The target is a carbohydrate binding domain-containing protein from Psychromonas.

Target sequence: MFLNKSRSTLLLCSTLISGLLVGCSTTDAPNQNNLETSMNGEMLRNGQFVNGNDDWWVAGGKLAVKGTEGCINVTKPGSKPWDVILGQGGSGLIKGASYTLAFTARANIDTSFKAIIQHEGAPYTKYFSKDVSVTSKATPFSFTFTQQEKSDPKTDFQLQLGAQKQAMICVSNLSLTKG

Starting minibinder sequence: MERKRLSWAPPDEEGNHPMAVILKLRKEGDEWRYEAFDALSGEELTEEEVEEVFSNPDFREELEEVLSE

A model of the two together, with the target as the first chain:
Amino acid sequence: MFLNKSRSTLLLCSTLISGLLVGCSTTDAPNQNNLETSMNGEMLRNGQFVNGNDDWWVAGGKLAVKGTEGCINVTKPGSKPWDVILGQGGSGLIKGASYTLAFTARANIDTSFKAIIQHEGAPYTKYFSKDVSVTSKATPFSFTFTQQEKSDPKTDFQLQLGAQKQAMICVSNLSLTKG
Amino acid sequence: MERKRLSWAPPDEEGNHPMAVILKLRKEGDEWRYEAFDALSGEELTEEEVEEVFSNPDFREELEEVLSE
């Protein structure tokens, strides 16, 4: 395995930052799999943002962590809810099981967004979808639902912040548990 | 010691996000090291996936912005 240190392409190209070195690491990276979820009951990782923005992906915006809050400044809300996303994959749902999604949310103006759990990738089948109305007062939300569709080992949790007004939306204490 | 992070989720023609990548960067001496993850599956990217992502001009532009702050 002689390929994991092929750094010269970045240094030679100068089209990338000259200090960037591409290293391949195939070892020891934590896998965000269902084993951790099963043992702890918690299916989301870093829902308290104690590790900064680790484990969270963003589309159409940037996640800024302030204390225990993750904030997204929605400057270009677009025309579709999924034009701006705070998301986390690596979950799964079992047919017939019940789940509780919980988080605290606020925004700098009164607005709304969607909380979604869907199949990872096409066809983006939605298993859970709720509109969440927020104000400047940080408010806890809790939603219980039962997976009525077939079991799906590859689901994606998303807050879809698009197609609403420009706003700064902050969330904390994100949790998805079976029960 | 010095750490940076990039989240990259390009839209397709329909505005969906079939791909989402989290890149974690750590500066060791004069060089950056990275770990790259598929944010949808939670798995580390394969060598082939890394090559595909890093060859993308839009990704490289965002990476340059992150590294230049």

However plausible they seem, the structures and binding effects described here are computed predictions, not measurements.

Problem: Binder loop residue H17 rests against target A59 and hydrogen-bonds to the backbone of target W82. What does the mutation H17Y do?

Solution: The mutant is a far poorer predicted binder, and the model cannot place it reliably on the target. The larger tyrosine ring may not fit where histidine does. The starting design remains the parent sequence, on which mutants are built until one improves on it.

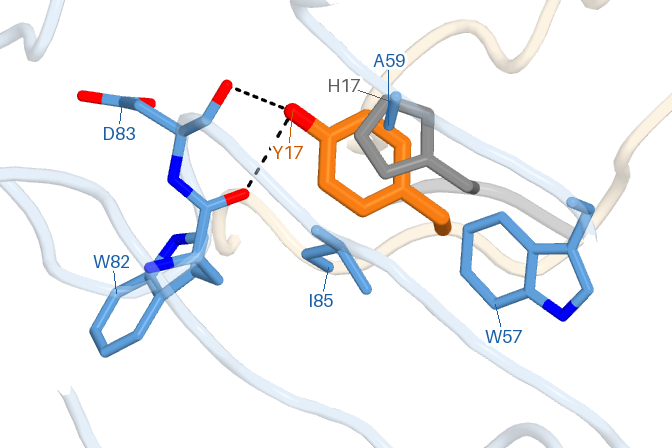
H17Y, with the old side chain in gray, the new one in orange, and target W57, A59, W82, D83 and I85 in blue. Here and below, any dashes link polar atoms that lie close in one sampled model; the text goes by what most predictions agree on, which may be fewer bonds.

Problem: A9, in a binder loop, touches target W57 and A59. How does the larger side chain of A9L fare?

Solution: It underperforms badly in silico, with no dependable binding pose. Leucine offers more hydrophobic surface, but the space beside these target residues is probably too tight for it.

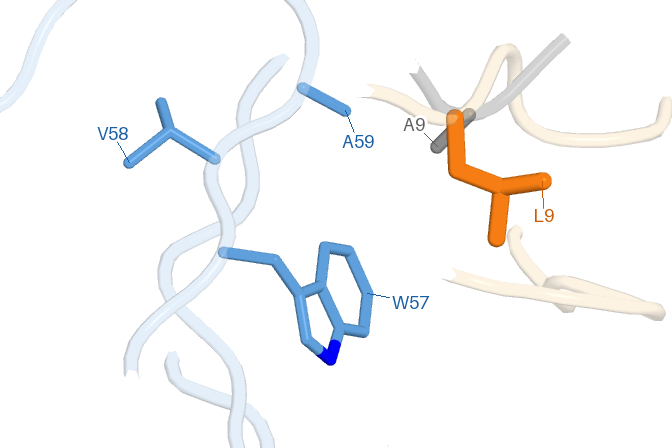
A9L beside target W57, V58 and A59.

Problem: R33, on the binder's third strand, only grazes target K5. What follows from R33N?

Solution: The mutation is predicted to weaken binding, and the pose becomes uncertain. So faint a contact hardly explains this, although asparagine's low preference for strands may play a part.

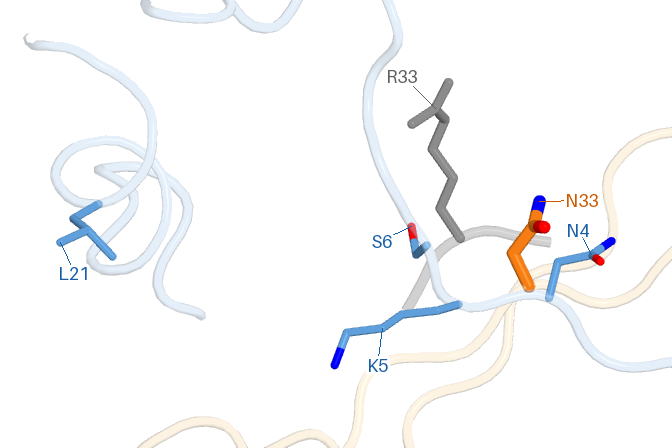
R33N with target N4, K5, S6 and L21.

Problem: Binder loop residue N16 lies against target Y124. Does N16Y make binding more or less likely?

Solution: Much less likely, by the model, which settles on no clear arrangement of the two chains. Two tyrosines can stack, but this loop may lack the room or the angle for it.

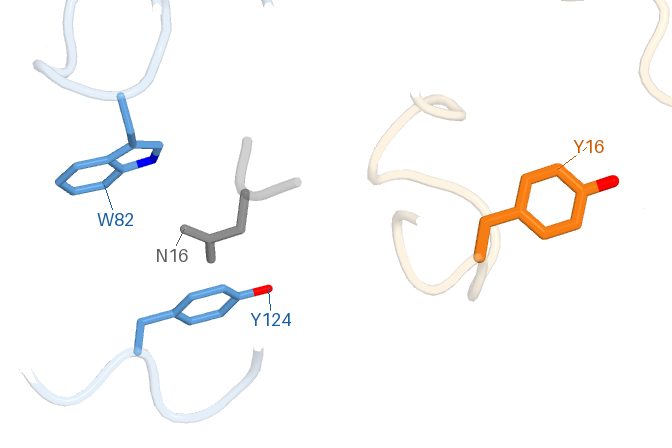
N16Y laid onto the parent's pose, with target W82 and Y124.

Problem: G15, in the same binder loop, lightly brushes target W82 and D83. What is the effect of G15R?

Solution: It is predicted to be strongly deleterious, and no trustworthy complex emerges. Glycine allows backbone turns that other residues resist, so arginine may distort the loop or simply crowd it.

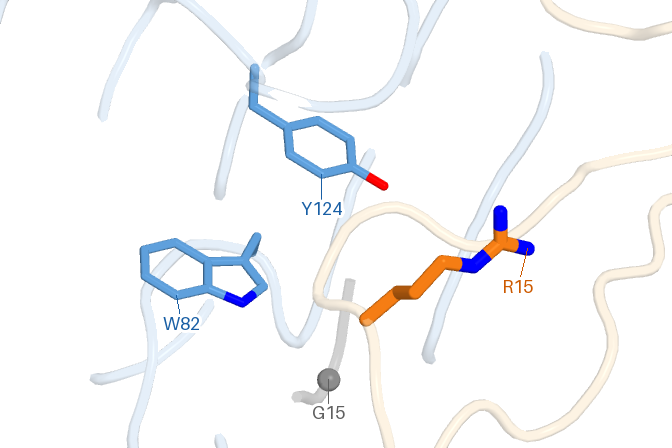
G15R laid onto the parent's pose, near target W82 and Y124.

Problem: E31, on the binder's third strand, has no lasting contact with the target. Does removing its charge with E31S matter?

Solution: The mutation is predicted to be neutral and is not kept. Serine also stays clear of the target, which probably explains the result. A new contact between binder H17 and target I85 brings no evident gain.

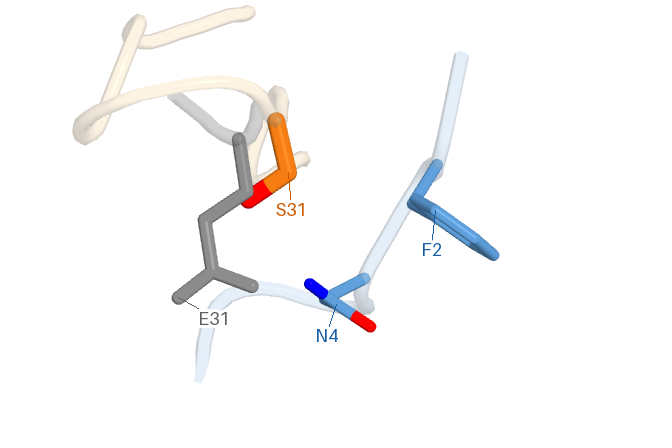
E31S with target F2 and N4, the parent laid onto the mutant's pose.

Problem: E64, in the binder's second helix, also lacks a steady target partner. How does the shorter acid of E64D compare?

Solution: This mutant underperforms in silico, and its placement is uncertain. The contacts offer no explanation. Aspartate is a poorer helix former than glutamate, so the cost may lie in the binder's own fold.

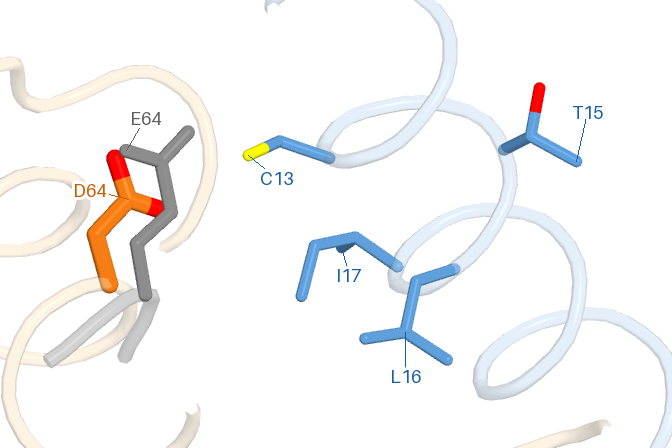
E64D with target C13, T15, L16 and I17.

Problem: Binder loop residue L40 presses against target W57 and E120, and its backbone hydrogen-bonds to that of target G90. What does L40M change?

Solution: Predicted binding is about the same, so leucine stays. The pose shifts, but methionine keeps the same partners, suggesting that either hydrophobic side chain can fill this place.

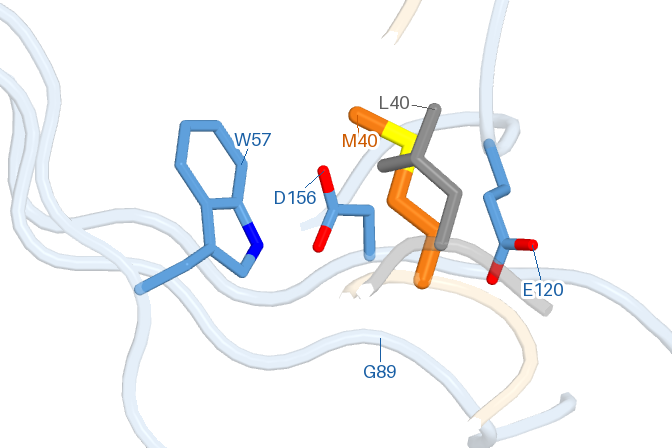
L40M with target W57, G89, E120 and D156, the parent laid onto the mutant's pose.

Problem: R5, on the binder's first strand, lies along target N53, hydrogen-bonding to it and to the target backbone at N53 and W56. What happens with R5I?

Solution: The mutation is predicted to weaken binding greatly, leaving no reliable pose. Isoleucine suits strands, but its short, branched side chain cannot form hydrogen bonds and probably fails to reach across this polar patch.

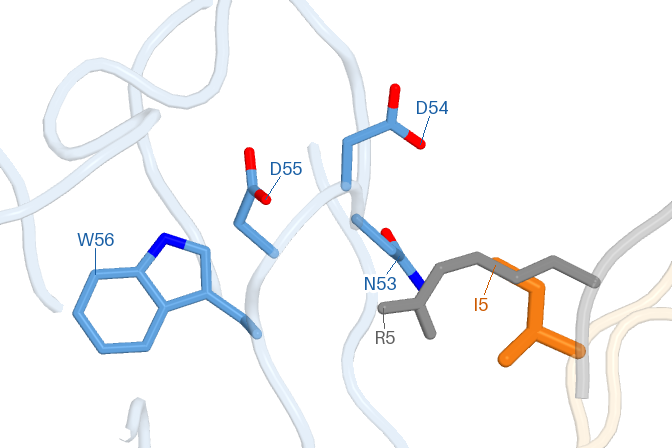
R5I facing target N53, D54, D55 and W56.

Problem: F37, on the binder's third strand, contacts target A29. How does exchanging the ring for a branched chain, F37I, turn out?

Solution: The mutant far outperforms the parent sequence in silico and takes its place. I37 has no persistent target contact, but the pose shifts and binder Y34 now meets target L10. Isoleucine may support the strand better, or losing the ring may let the binder settle differently; the contacts alone do not decide this.

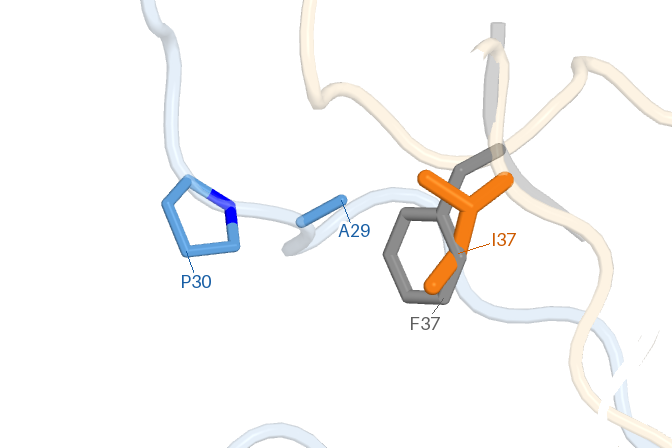
F37I with target A29 and P30.

Problem: In the new parent sequence, binder H17 sits against target W57 and A59. What comes of H17V?

Solution: The result is a poorer predicted binder. Valine keeps target W57 but loses A59. As the pose moves, binder P11 reaches target A59 and W82, while binder I22 leaves target D55. Valine seems unable to reproduce histidine's flat, polar fit.

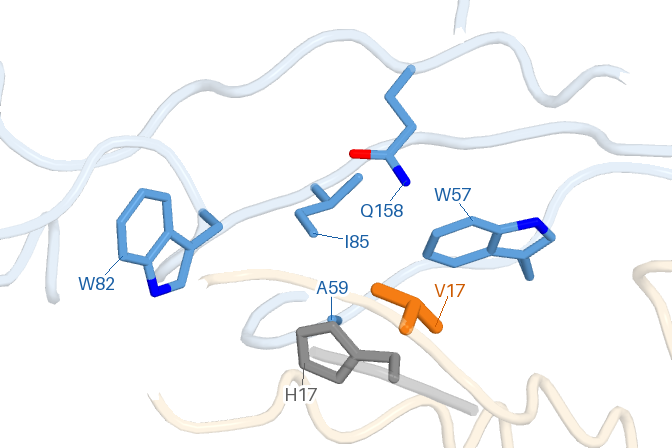
H17V among target W57, A59, W82, I85 and Q158.

Problem: Isoleucine is one carbon larger than valine. How does H17I fare at the same binder position, next to target W57 and A59?

Solution: By the model, this mutant is far less likely to bind than the parent sequence, and it has no well-defined pose. With tyrosine, valine and isoleucine all falling short, the site appears to favor histidine's particular shape and polarity over hydrophobic bulk.

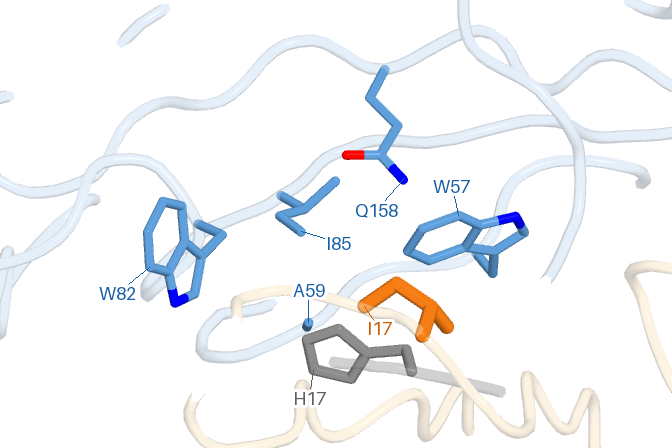
H17I among target W57, A59, W82, I85 and Q158.

Problem: Binder R5 still contacts target N53 and makes its hydrogen bonds to N53 and W56. What does an aromatic replacement, R5Y, do?

Solution: It is predicted to strengthen binding greatly, and it joins F37I in the parent sequence. Y5 gives up the hydrogen bonds to target N53 but still leans on that residue and bonds to the W56 backbone. In the shifted pose, binder S7 nestles against target V58, and binder I22 against target W56. Unlike isoleucine, tyrosine combines reach with a polar tip, and its rigid ring may seat the binder more snugly than flexible arginine does.

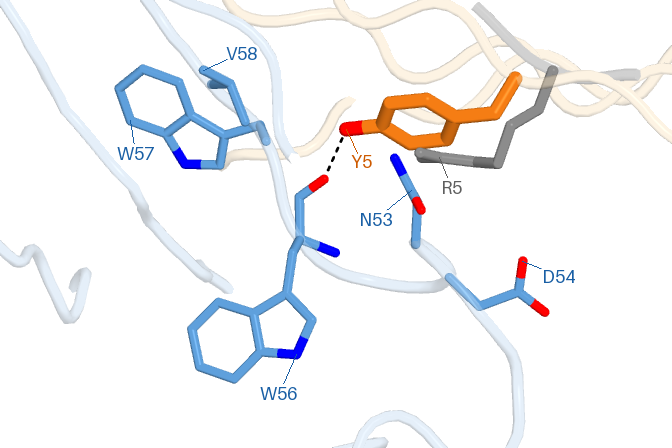
R5Y facing target N53, D54, W56, W57 and V58.

Problem: K24, on the binder's second strand, forms a salt bridge with target D54. What is the effect of K24R?

Solution: The mutant matches its parent in silico and is not adopted. Arginine pairs with both target D54 and D55. The pose shifts, bringing binder Y5, L63 and E65 to target D54, L3 and K62, respectively. However, Y5 loses its bond to target W56 and binder S7 no longer sits snugly against target V58, so gains and losses may cancel.

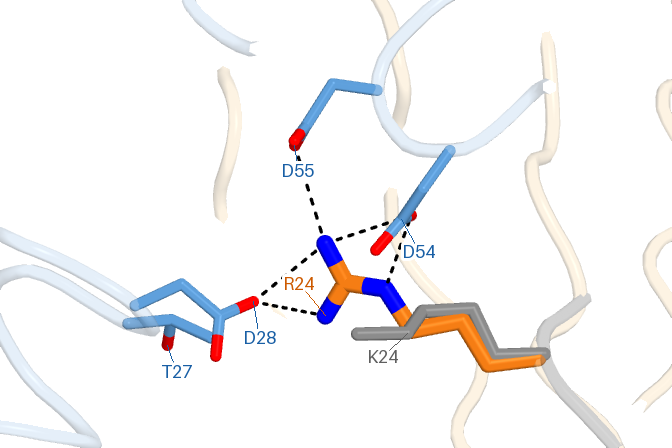
K24R with target T27, D28, D54 and D55, the parent laid onto the mutant's pose.

Problem: Binder loop residue A39 touches target W57 and shares a backbone hydrogen bond with target G89. How does A39R compare?

Solution: It is a much poorer predicted binder. Arginine contacts target D55 and W57, but the binder shifts, losing the backbone bonds to target G89 and G90 and the contact between its I22 and target W56. New contacts from binder A9 to target A59 and binder E69 to target K62 do not compensate. The long side chain probably pries the loop away from the target backbone.

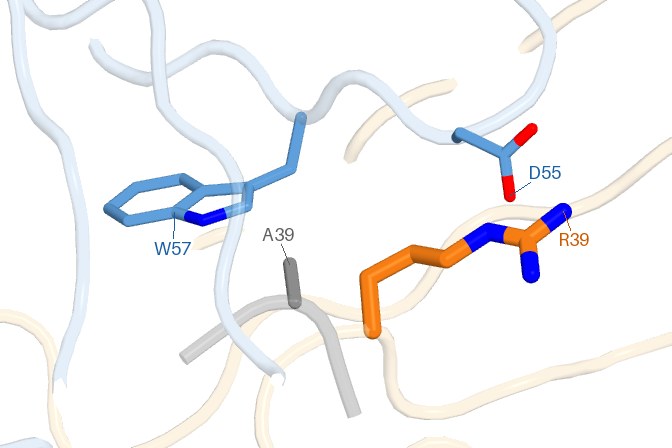
A39R beside target D55 and W57.

Problem: L25, on the binder's second strand, makes no consistent contact with the target. What does L25Y bring?

Solution: The mutation is predicted to be deleterious. The pose moves, yet tyrosine finds no stable target partner either. The contacts leave this unexplained, though the larger ring might disturb the binder's internal packing.

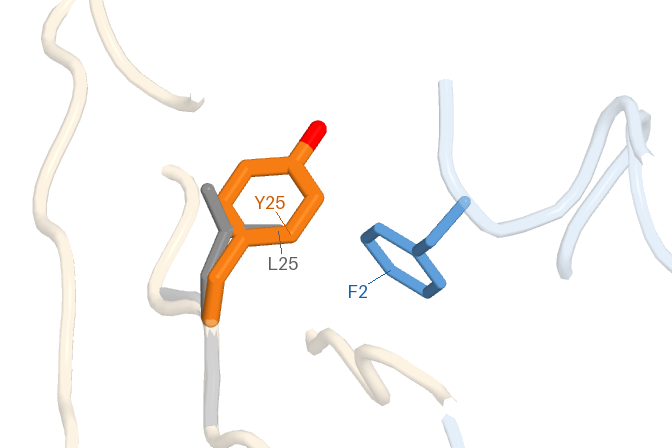
L25Y with target F2, the parent laid onto the mutant's pose.

Problem: Binder loop residue E44 skims target K5 and S8. What happens when E44P restricts its backbone?

Solution: The mutant is about as likely to bind, by the model, and is not carried forward. The pose shifts and proline holds no regular target contact, suggesting that the glutamate's faint contacts contribute little.

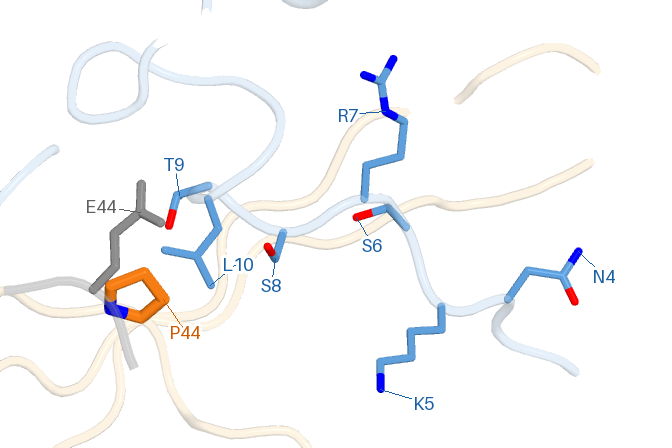
E44P with the target stretch from N4 to L10.

Problem: S41, in a binder loop, has only marginal contact with target G90 and E120. What does adding a negative charge with S41E do?

Solution: It is predicted to be neutral, so serine stays. The glutamate forms a salt bridge with target K154 but also comes close to the negatively charged target E120, and the shifted pose brings binder L63 against target L3. Attraction and repulsion plausibly offset each other.

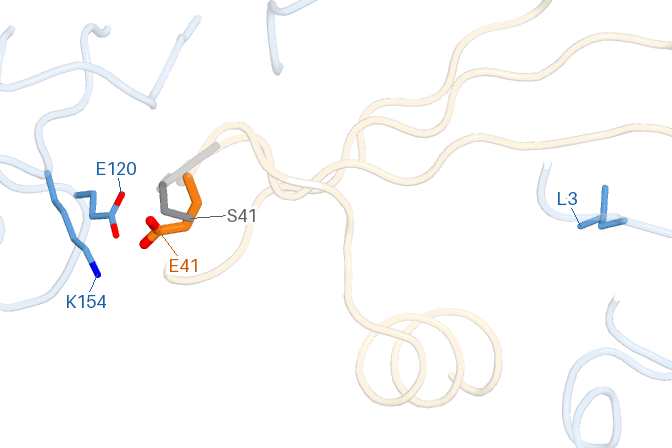
S41E with target L3, E120 and K154.

The best design overall carries F37I and R5Y. It is a far better predicted binder than the starting design, and its interface is modelled with confidence.

Final sequence: MERKYLSWAPPDEEGNHPMAVILKLRKEGDEWRYEAIDALSGEELTEEEVEEVFSNPDFREELEEVLSE

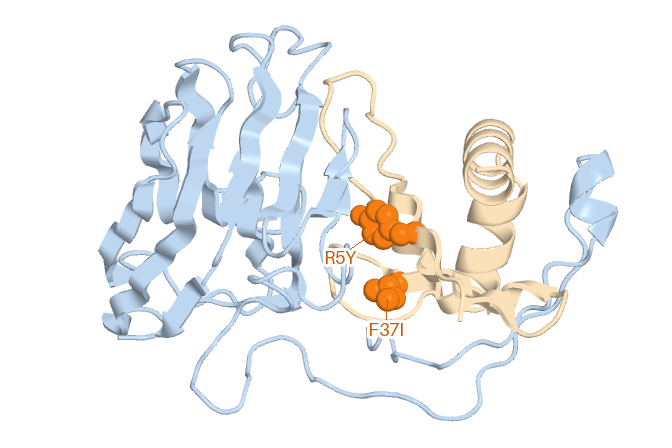
The final complex, with the target in pale blue, the binder in pale orange, and the side chains from R5Y and F37I as orange spheres.

The predictions favor a binder that surrounds target W57, here with S7, A9, H17, A20, I22, A39 and L40. Hydrogen bonds to the target backbone frame this patch: binder Y5 to W56, S7 to V58, A39 to G89 and L40 to G90. At the edges, binder G15 and N16 meet target W82 and Y124, binder K24 pairs with target D54, and binder F54 rests on target L10.

Among the binder residues tried, the model prefers tyrosine at position 5, where reach and a polar tip seem to matter, and isoleucine over phenylalanine at 37, although it makes no lasting contact. It favors alanine at 9 and 39, glycine at 15, asparagine at 16 and histidine at 17. Position 40 accepts hydrophobic leucine or methionine, and position 24 accepts positively charged lysine or arginine.

The predictions argue against added bulk at the close-fitting loop positions and against branched aliphatic side chains at 5 and 17. Extra salt bridges bring no predicted gain when they come with lost contacts or a nearby like charge. Positions with little or no target contact, such as binder 25, 33 and 64, also call for care, since mutations there can still weaken predicted binding.